# Minibinder substitutions against a universal stress protein

The target is a universal stress protein from Cyanophyceae.

Target sequence: MYQKILVAIDTSERGKNVFEKALSLAKTNNANLMLLHVLSPEEDNSPLAIPTDFSAPYCDISEVAYKTWQEQWQTFENIGLEVLHSFEKKAKQAEVNVELKQFYGSASRVICKEAKDWQADLIVVGRRGRSGLSEMILGSVSNYVLHHAHCSVLIVQ

Starting binder sequence: GLNPRQRRVLERLAREVAERAGGSEEEYEDLFRDLIEEQEEEVVEFLSQPAQADAFVQLYKRFIRSGRLSPSQIADYLFAYFKKLAREEQ

This is the structural model for those sequences.
């Protein structure tokens, strides 16, 4: 049924469950699997904001503050790559063809763009973000993907 | 269509990014239009303020100069970032 499955991976514990569901579908369908991690401010473990003083008439972002922020994001990149490589190993052990991609951006927009560019026929995402307060509330990422995806969407609870 | 506040924010950000980071104001308007149109009123209001607009432009300039990301990747990231800031503000 499905031939190209894209799964959005984050570094949370829920990301493991989302991956495992996508892997199971890819195996059952003999589909190619794309593991996508978006380095996004929306992710709970993302680096802290660059210190800025919006009360001042000018915003001045020092070179030191910017460099520190870049180093924090590089650390976050590496954590994400470790997760992706761990999942890649599991996919290869299950004899599923797998590709990895990691991009900066808005998770919702990047997921839809990469799915279209790769010609995915299924997108797999989690139900909600870290700050979800109710089982009935979709996170902003899954809600956006449902409304803008070019293909079928599976939301993993 | 953009409403008047959305249009004002779009034009300011595009003009200032083109002036300070280089590039075409028209291309930045095209790049930012959908991103601004999708934003909640709270986010557009946040970015309408001079200090927040300036911070956006300074960050855009630094990201472009780093060479690590494309113009569209930077835009996607920064709008998500400022959305988070606007919501944390209140």
């Amino acid at each position: 049924m499905y031939q190209k499955i894209l799964v959005a991976i984050d570094t949370s514990e829920r990301g493991k469950n989302v991956f495992e569901k996508a892997l199971s579908l890819a195996k059952t369908n003999n589909a190619n699997l794309m593991l996508l991690h978006v380095l996004s401010p929306e992710e709970d473990n993302s680096p802290l904001a660059i210190p800025t003083d919006f009360s001042a008439p000018y915003c001045d972002i020092s070179e030191v503050a910017y460099k520190t922020w870049q180093e924090q994001w590089q650390t976050f990149e590496n954590i994400g790559l470790e997760v992706l490589h761990s999942f890649e190993k599991k996919a290869k052990q299950a004899e599923v063809n797998v590709e990895l991609k990691q991009f900066y951006g808005s998770a919702s927009r990047v997921i839809c763009k990469e799915a279209k560019d790769w010609q995915a026929d299924l997108i797999v995402v989690g139900r909600r973000g870290r700050s979800g307060l109710s089982e009935m509330i979709l996170g902003s990422v899954s809600n956006y993907v449902l409304h803008h995806a070019h293909c079928s969407v599976l939301i993993v609870q | 269509g953009l409403n008047p506040r959305q249009r004002r924010v779009l034009e300011r950000l595009a003009r200032e990014v083109a002036e300070r980071a280089g590039g075409s104001e028209e291309e930045y308007e095209d790049l930012f239009r959908d991103l601004i149109e999708e934003q909640e009123e709270e986010v557009v209001e946040f970015l309408s303020q001079p200090a927040q607009a300036d911070a956006f432009v300074q960050l855009y300039k630094r990201f472009i100069r780093s060479g690590r990301l494309s113009p569209s990747q930077i835009a996607d990231y920064l709008f998500a970032y400022f959305k988070k800031l606007a919501r944390e503000e209140q």

Every structure and effect on binding described here comes from computation, not from experiment.

(1) Binder Gln58 to Leu, in helix 4, is predicted to weaken binding. The glutamine hydrogen-bonds to the backbone of target Cys59, in a loop. The candidate cannot be placed reliably, but leucine has no polar group to make that bond, which may explain the loss. Gln58 stays.

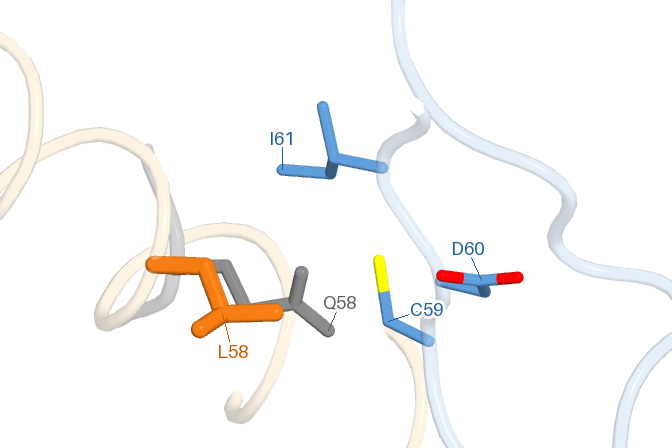
Gln58 to Leu beside target Cys59, Asp60 and Ile61, with the old side chain gray, the new one orange and target residues blue. Here and below, any dashes link polar atoms that lie close in one sampled model; the discussion ignores those that don't recur across predictions.

(2) Phe63 to Asn in binder helix 4, together with Tyr81 to Arg in helix 5, gives a large predicted loss. Phe63 rests against target Trp69, while Tyr81 lies on target Pro41 and Ala49 and hydrogen-bonds to the Ile50 backbone. The new contacts are uncertain. Polar replacements probably suit these nonpolar surfaces poorly, though their separate effects are unknown. Neither is kept.

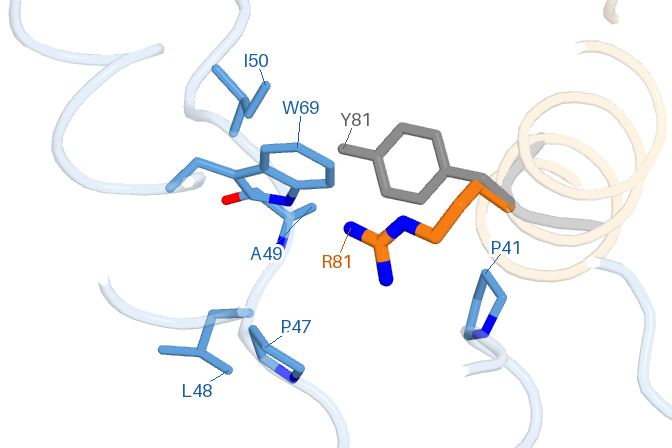
Tyr81 to Arg, overlaid on the earlier pose, near target Pro41, Ala49, Ile50 and Trp69.

(3) Leu35 to Asp, in binder helix 2, makes a poorer predicted binder. Leucine leans on target Arg109. Aspartate might seem a natural partner for arginine, but no dependable arrangement emerges. Nonpolar contact may be more useful here, since binder Glu38 and Asp76 already pair with that charge. Leu35 remains.

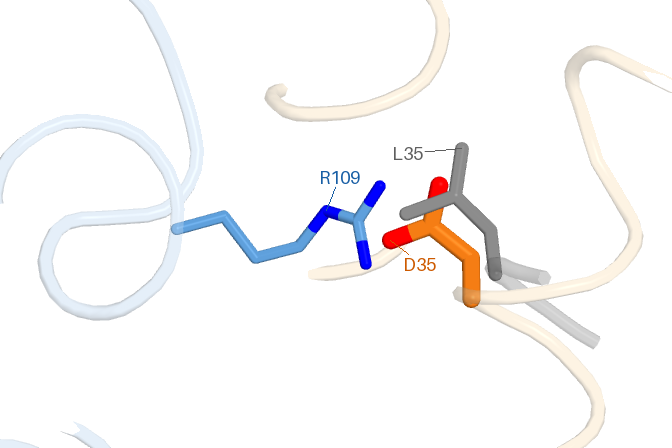
Leu35 to Asp beside target Arg109.

(4) Arg62 to Gln in binder helix 4 and Arg68 to Tyr in the following loop bring a predicted loss. Arg62 forms a salt bridge with target Glu63, hydrogen-bonds to the Ile61 backbone and touches Tyr66; Arg68 pairs with target Glu77. The candidate's placement is unresolved. Removing the positive charges is a plausible cause, although neither substitution is tested alone. The starting sequence is still the best design so far.

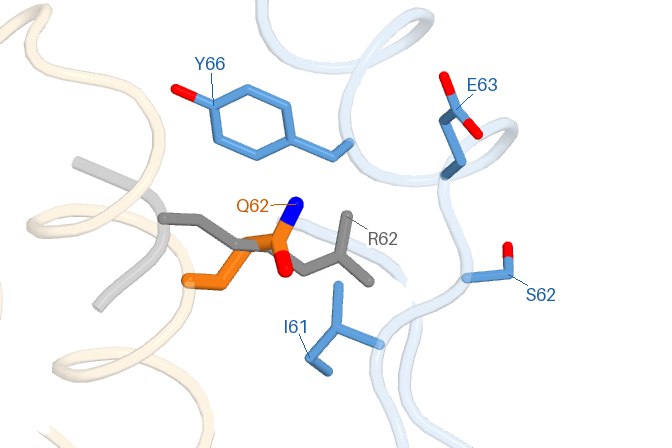
Arg62 to Gln near target Ile61, Glu63 and Tyr66.

(5) Tyr77 to Phe, in binder helix 5, gives a large predicted gain. Both rings sit among target Pro41, Trp69, Trp73, Tyr104 and Gly105, and only the hydrogen bond to Trp73 disappears. In this largely nonpolar pocket, burying the hydroxyl may cost more than its bond repays. Phe77 is carried forward.

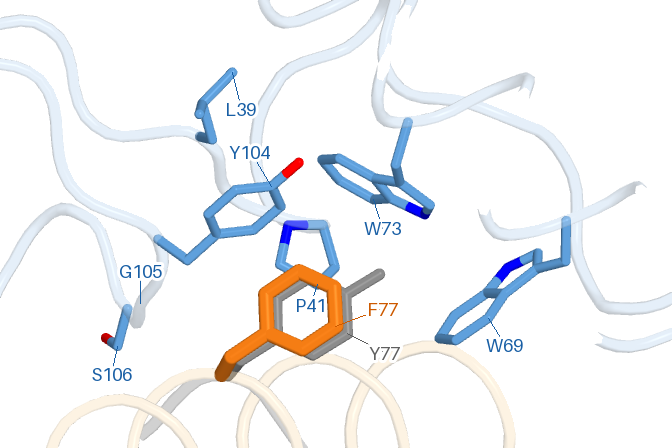
Tyr77 to Phe among target Pro41, Trp69, Trp73, Tyr104 and Gly105.

(6) With Glu38 to Phe in helix 2 and Phe77 to Arg in helix 5, the candidate is a far poorer predicted binder. In the best design so far, Glu38 forms a salt bridge with target Arg109 and a hydrogen bond with Tyr144, and binder Phe77 occupies the aromatic pocket. The new side chains cannot be located with confidence. A charge in that pocket is a likely liability, but replacing the glutamate may also contribute. Both substitutions are dropped.

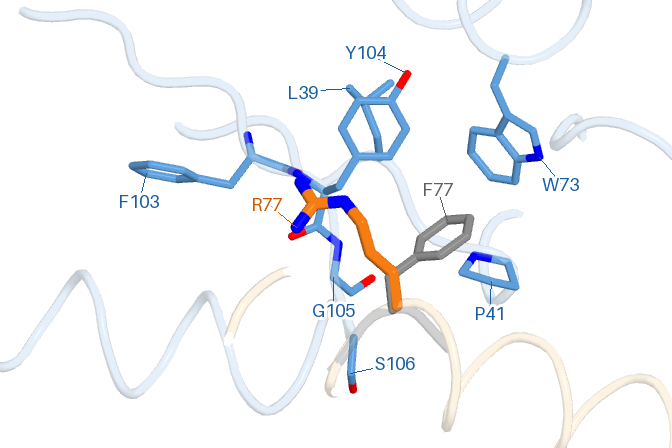
Phe77 to Arg, overlaid on the earlier pose, near target Leu39, Pro41, Trp73 and Tyr104.

(7) Phe63 to Trp, in binder helix 4, is predicted to strengthen binding. Phenylalanine contacts target Trp69, whereas tryptophan also reaches Tyr66 and Tyr104. The broader ring appears to cover this aromatic surface better, enough to outweigh the loss of packing between binder Arg62 and target Ile61. Trp63 joins the best design so far.

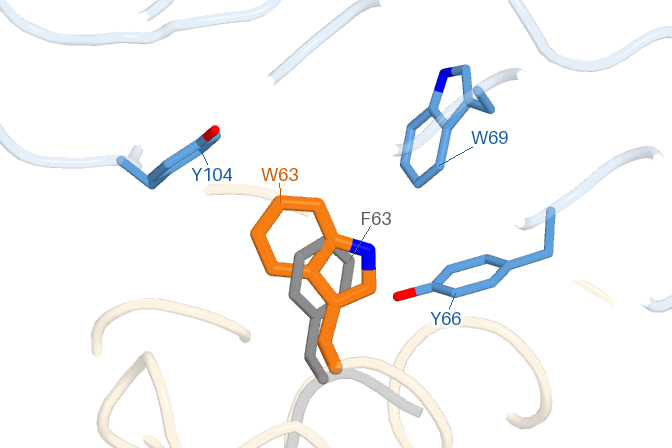
Phe63 to Trp with target Tyr66, Trp69 and Tyr104.

(8) Leu69 to Phe, in the binder loop between helices 4 and 5, leaves predicted binding about the same. Either side chain lies against target Tyr104. The ring finds no additional partner, suggesting that aromatic bulk adds little here. Leu69 is retained.

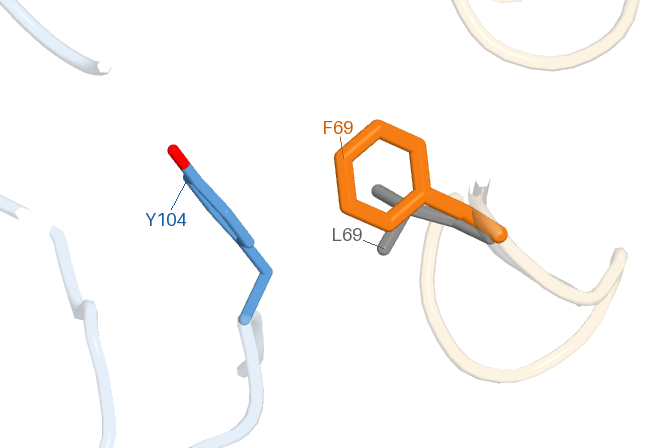
Leu69 to Phe beside target Tyr104.

(9) Asp76 to Thr, in binder helix 5, produces a large predicted loss. Aspartate sits against target Gly105 and forms a salt bridge with Arg109. Threonine removes the charge and introduces a branch close to the backbone, which could crowd the target loop or strain the binder helix. Without a trustworthy model of the complex, the cause is unsettled. Asp76 stays.

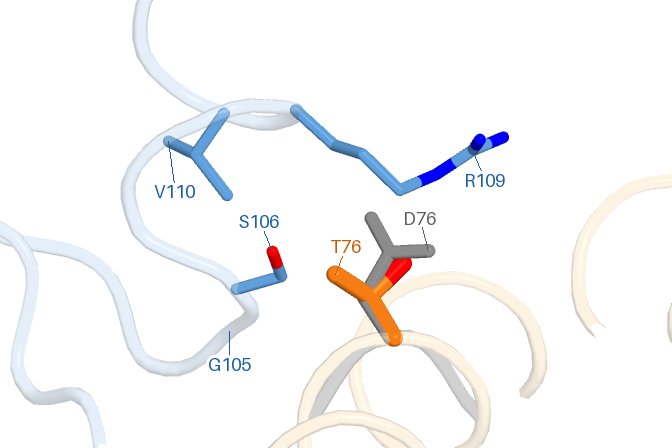
Asp76 to Thr, overlaid on the earlier pose, near target Gly105, Ser106 and Arg109.

(10) Gln52 to Val in helix 4 and Leu69 to Pro in the loop after it make a better predicted binder. Position 52 keeps its contact with target Phe54, and position 69 with target Tyr104. Elsewhere, binder Trp63 reaches target Gln70, and binder Gln73 meets target Phe103 and hydrogen-bonds to the Tyr104 backbone. Binder Arg62 loses its salt bridge with target Glu63. Valine may suit the phenyl ring better, and proline may settle the approach to helix 5, but neither can be credited alone. Both are carried forward.

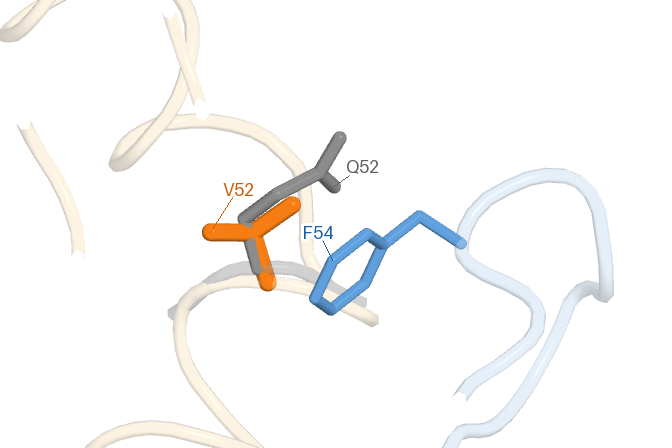
Gln52 to Val beside target Phe54.

(11) Binder Glu38 to Gln has essentially no predicted effect. A hydrogen bond to target Arg109 replaces the salt bridge, the bond to target Tyr144 goes, and binder Tyr81 loses contact with target Ala49. A neutral polar partner for the arginine seems sufficient here, but offers no advantage. Glu38 remains.

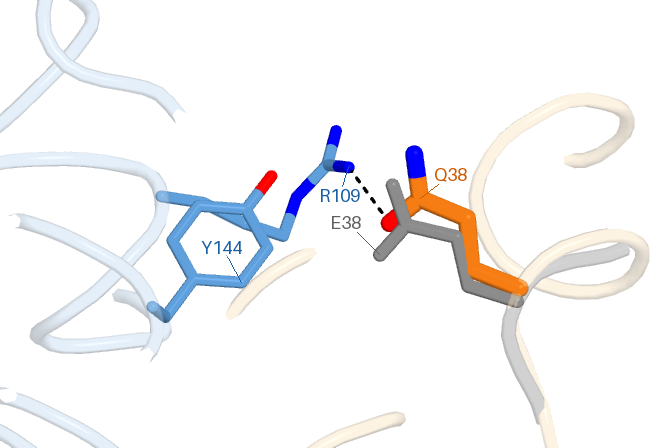
Glu38 to Gln with target Arg109 and Tyr144.

(12) Gln73 to Phe, in binder helix 5, is predicted to weaken binding greatly. The ring keeps contact with target Phe103 and adds Val110, but cannot hydrogen-bond to the Tyr104 backbone. Binder Trp63 also loses contact with target Gln70. Extra nonpolar contact apparently fails to replace the polar link to the edge of this target strand. Gln73 is kept.

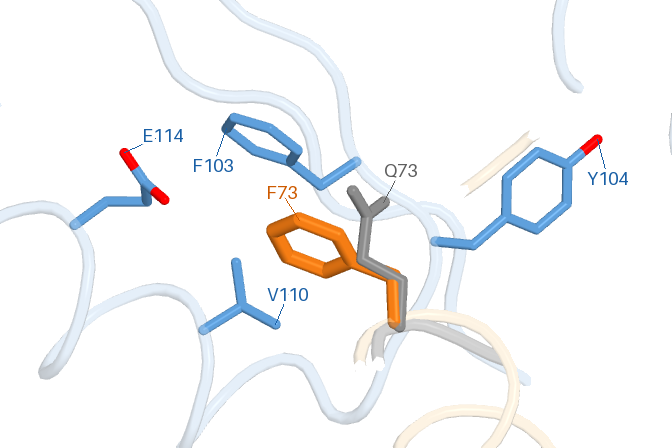
Gln73 to Phe near target Phe103, Tyr104 and Val110.

(13) Ala55 to Leu, in binder helix 4, yields a predicted gain. Alanine touches target Phe54 and Cys59; leucine keeps Phe54 and trades Cys59 for Thr52 and Ile61. The longer side chain probably fills the space along this loop better. Some packing is lost elsewhere: binder Leu59 with target Ile61, binder Asp76 with target Ser106, and binder Phe77 with target Gly105. This candidate becomes the best design so far.

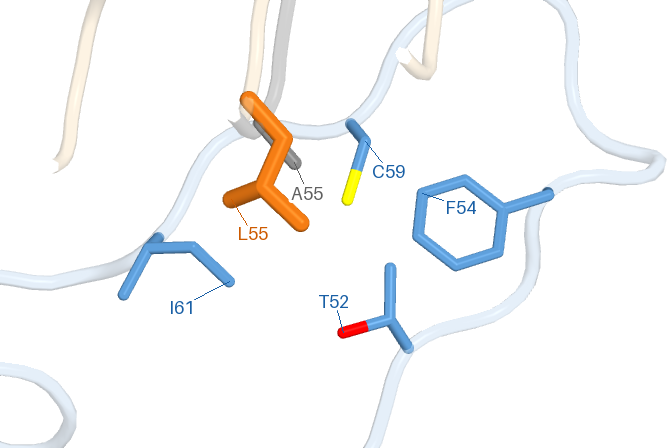
Ala55 to Leu among target Thr52, Phe54, Cys59 and Ile61.

(14) Binder Asp76 to Gly leaves predicted binding roughly unchanged. Glycine only grazes target Gly105 and Ser106, giving up the Arg109 salt bridge and a hydrogen bond to the Ser106 backbone. In possible compensation, binder Phe77 regains target Gly105 and binder Ala80 meets target Glu42. The charge therefore looks dispensable, and threonine's earlier loss may reflect its branched shape, although the surrounding design has since changed. Asp76 is retained.

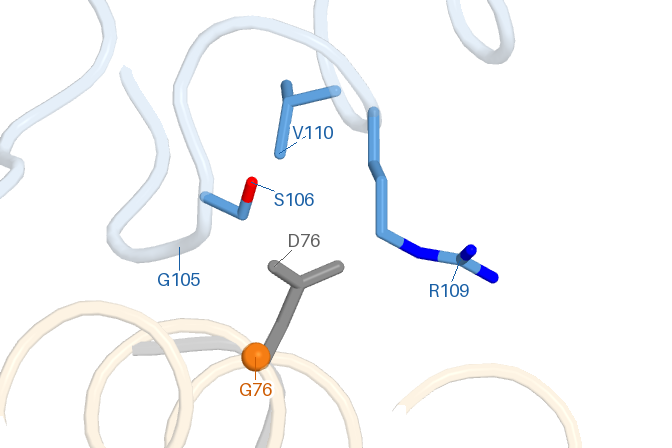
Asp76 to Gly near target Gly105, Ser106 and Arg109.

(15) Tyr81 to Trp, in helix 5, makes a poorer predicted binder. Both rings contact target Pro41, Ala49 and Trp69, but tryptophan presses against Ile50 instead of hydrogen-bonding to its backbone. Binder Asp76 likewise exchanges its hydrogen bond to target Ser106 for packing, and binder Leu59 regains target Ile61. The tyrosine hydroxyl seems useful here, unlike the one at binder position 77. Tyr81 stays.

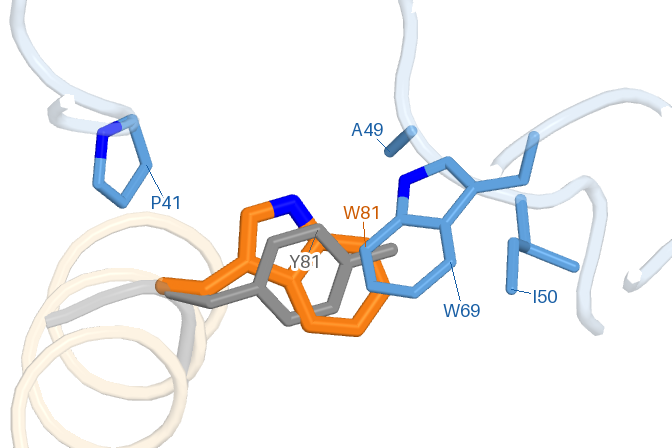
Tyr81 to Trp with target Pro41, Ala49, Ile50 and Trp69.

(16) Leu59 to Arg, in binder helix 4, causes a large predicted loss. Leucine rests on target Tyr66, whereas arginine lies against Ile50 and Ile61, probably an unfavorable setting for a charge. Binder Arg62 recovers its salt bridge with target Glu63, but binder Gln58 loses its hydrogen bond to the target Ile61 backbone. Binder Trp63 and Tyr81 also part from target Gln70 and Trp69, respectively. Leu59 remains.

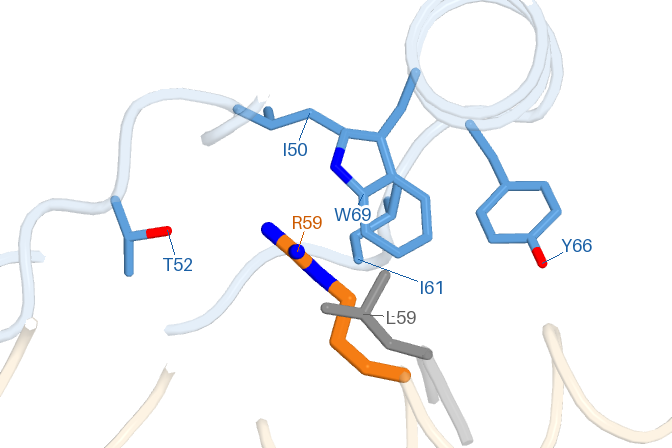
Leu59 to Arg near target Ile50, Ile61 and Tyr66.

(17) Binder Leu59 to Glu and Phe77 to Arg are together predicted to weaken binding sharply. Leu59 contacts target Tyr66, and Phe77 is surrounded by target Leu39, Ser40, Pro41, Trp69, Trp73 and Tyr104. The modelled complex is too uncertain to show new contacts or apportion the loss. Charges at these mostly nonpolar sites are the likely problem, consistent with candidates 6 and 16. Neither substitution is kept.

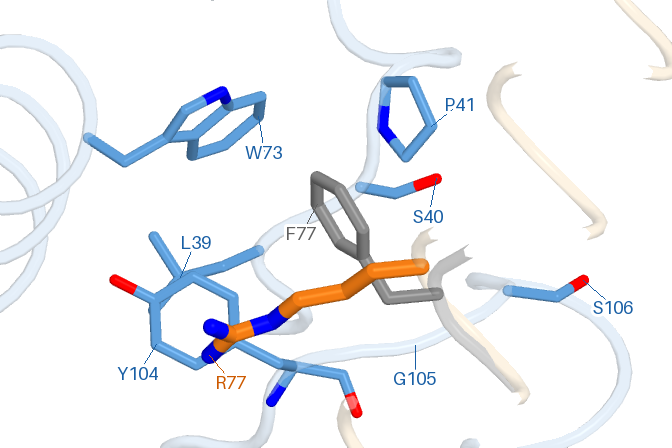
Phe77 to Arg, overlaid on the earlier pose, near target Leu39, Ser40, Pro41, Trp73 and Tyr104.

The best design overall is candidate 13, which combines Gln52 to Val, Ala55 to Leu, Phe63 to Trp, Leu69 to Pro and Tyr77 to Phe. It is a far better predicted binder than the start, with a confidently modelled interface.

Final binder sequence: GLNPRQRRVLERLAREVAERAGGSEEEYEDLFRDLIEEQEEEVVEFLSQPAVADLFVQLYKRWIRSGRPSPSQIADFLFAYFKKLAREEQ

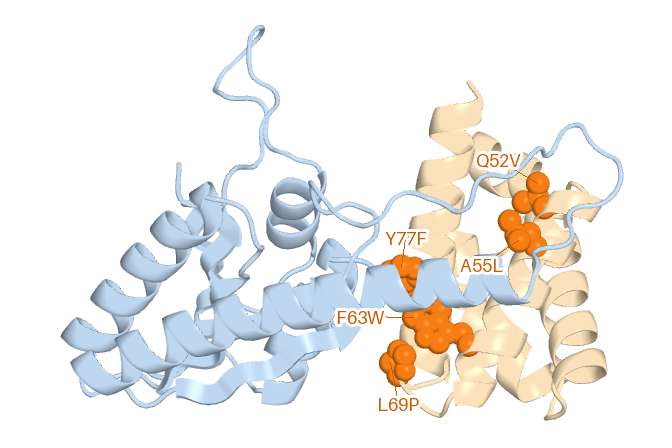
The whole final complex, with the target pale blue, the binder pale orange and side chains that differ from the start as orange spheres.

Against this target, the predictions favor a nonpolar core carried by binder helices 4 and 5. Phe77 suits the pocket lined by target Pro41, Trp69, Trp73 and Tyr104, and binder Trp63 covers the neighboring aromatic surface. Binder Leu55 fits along the target loop from Thr52 to Ile61, with binder Leu59 against target Tyr66. Binder Val52 and Pro69 are supported only as a pair.

Around that core, the predictions favor side chains that hydrogen-bond to the target backbone: binder Gln58, Gln73 and Tyr81. They also support keeping binder Leu35 against target Arg109 and, on joint evidence, binder Arg62 and Arg68. The binder's negative charges at 38 and 76 each appear optional, with glutamine and glycine tolerated, respectively. The predictions argue against aspartate at binder position 35, threonine at 76, charge at 59 and probably 77, and trading the hydrogen bonds at 58, 73 or 81 for nonpolar surface.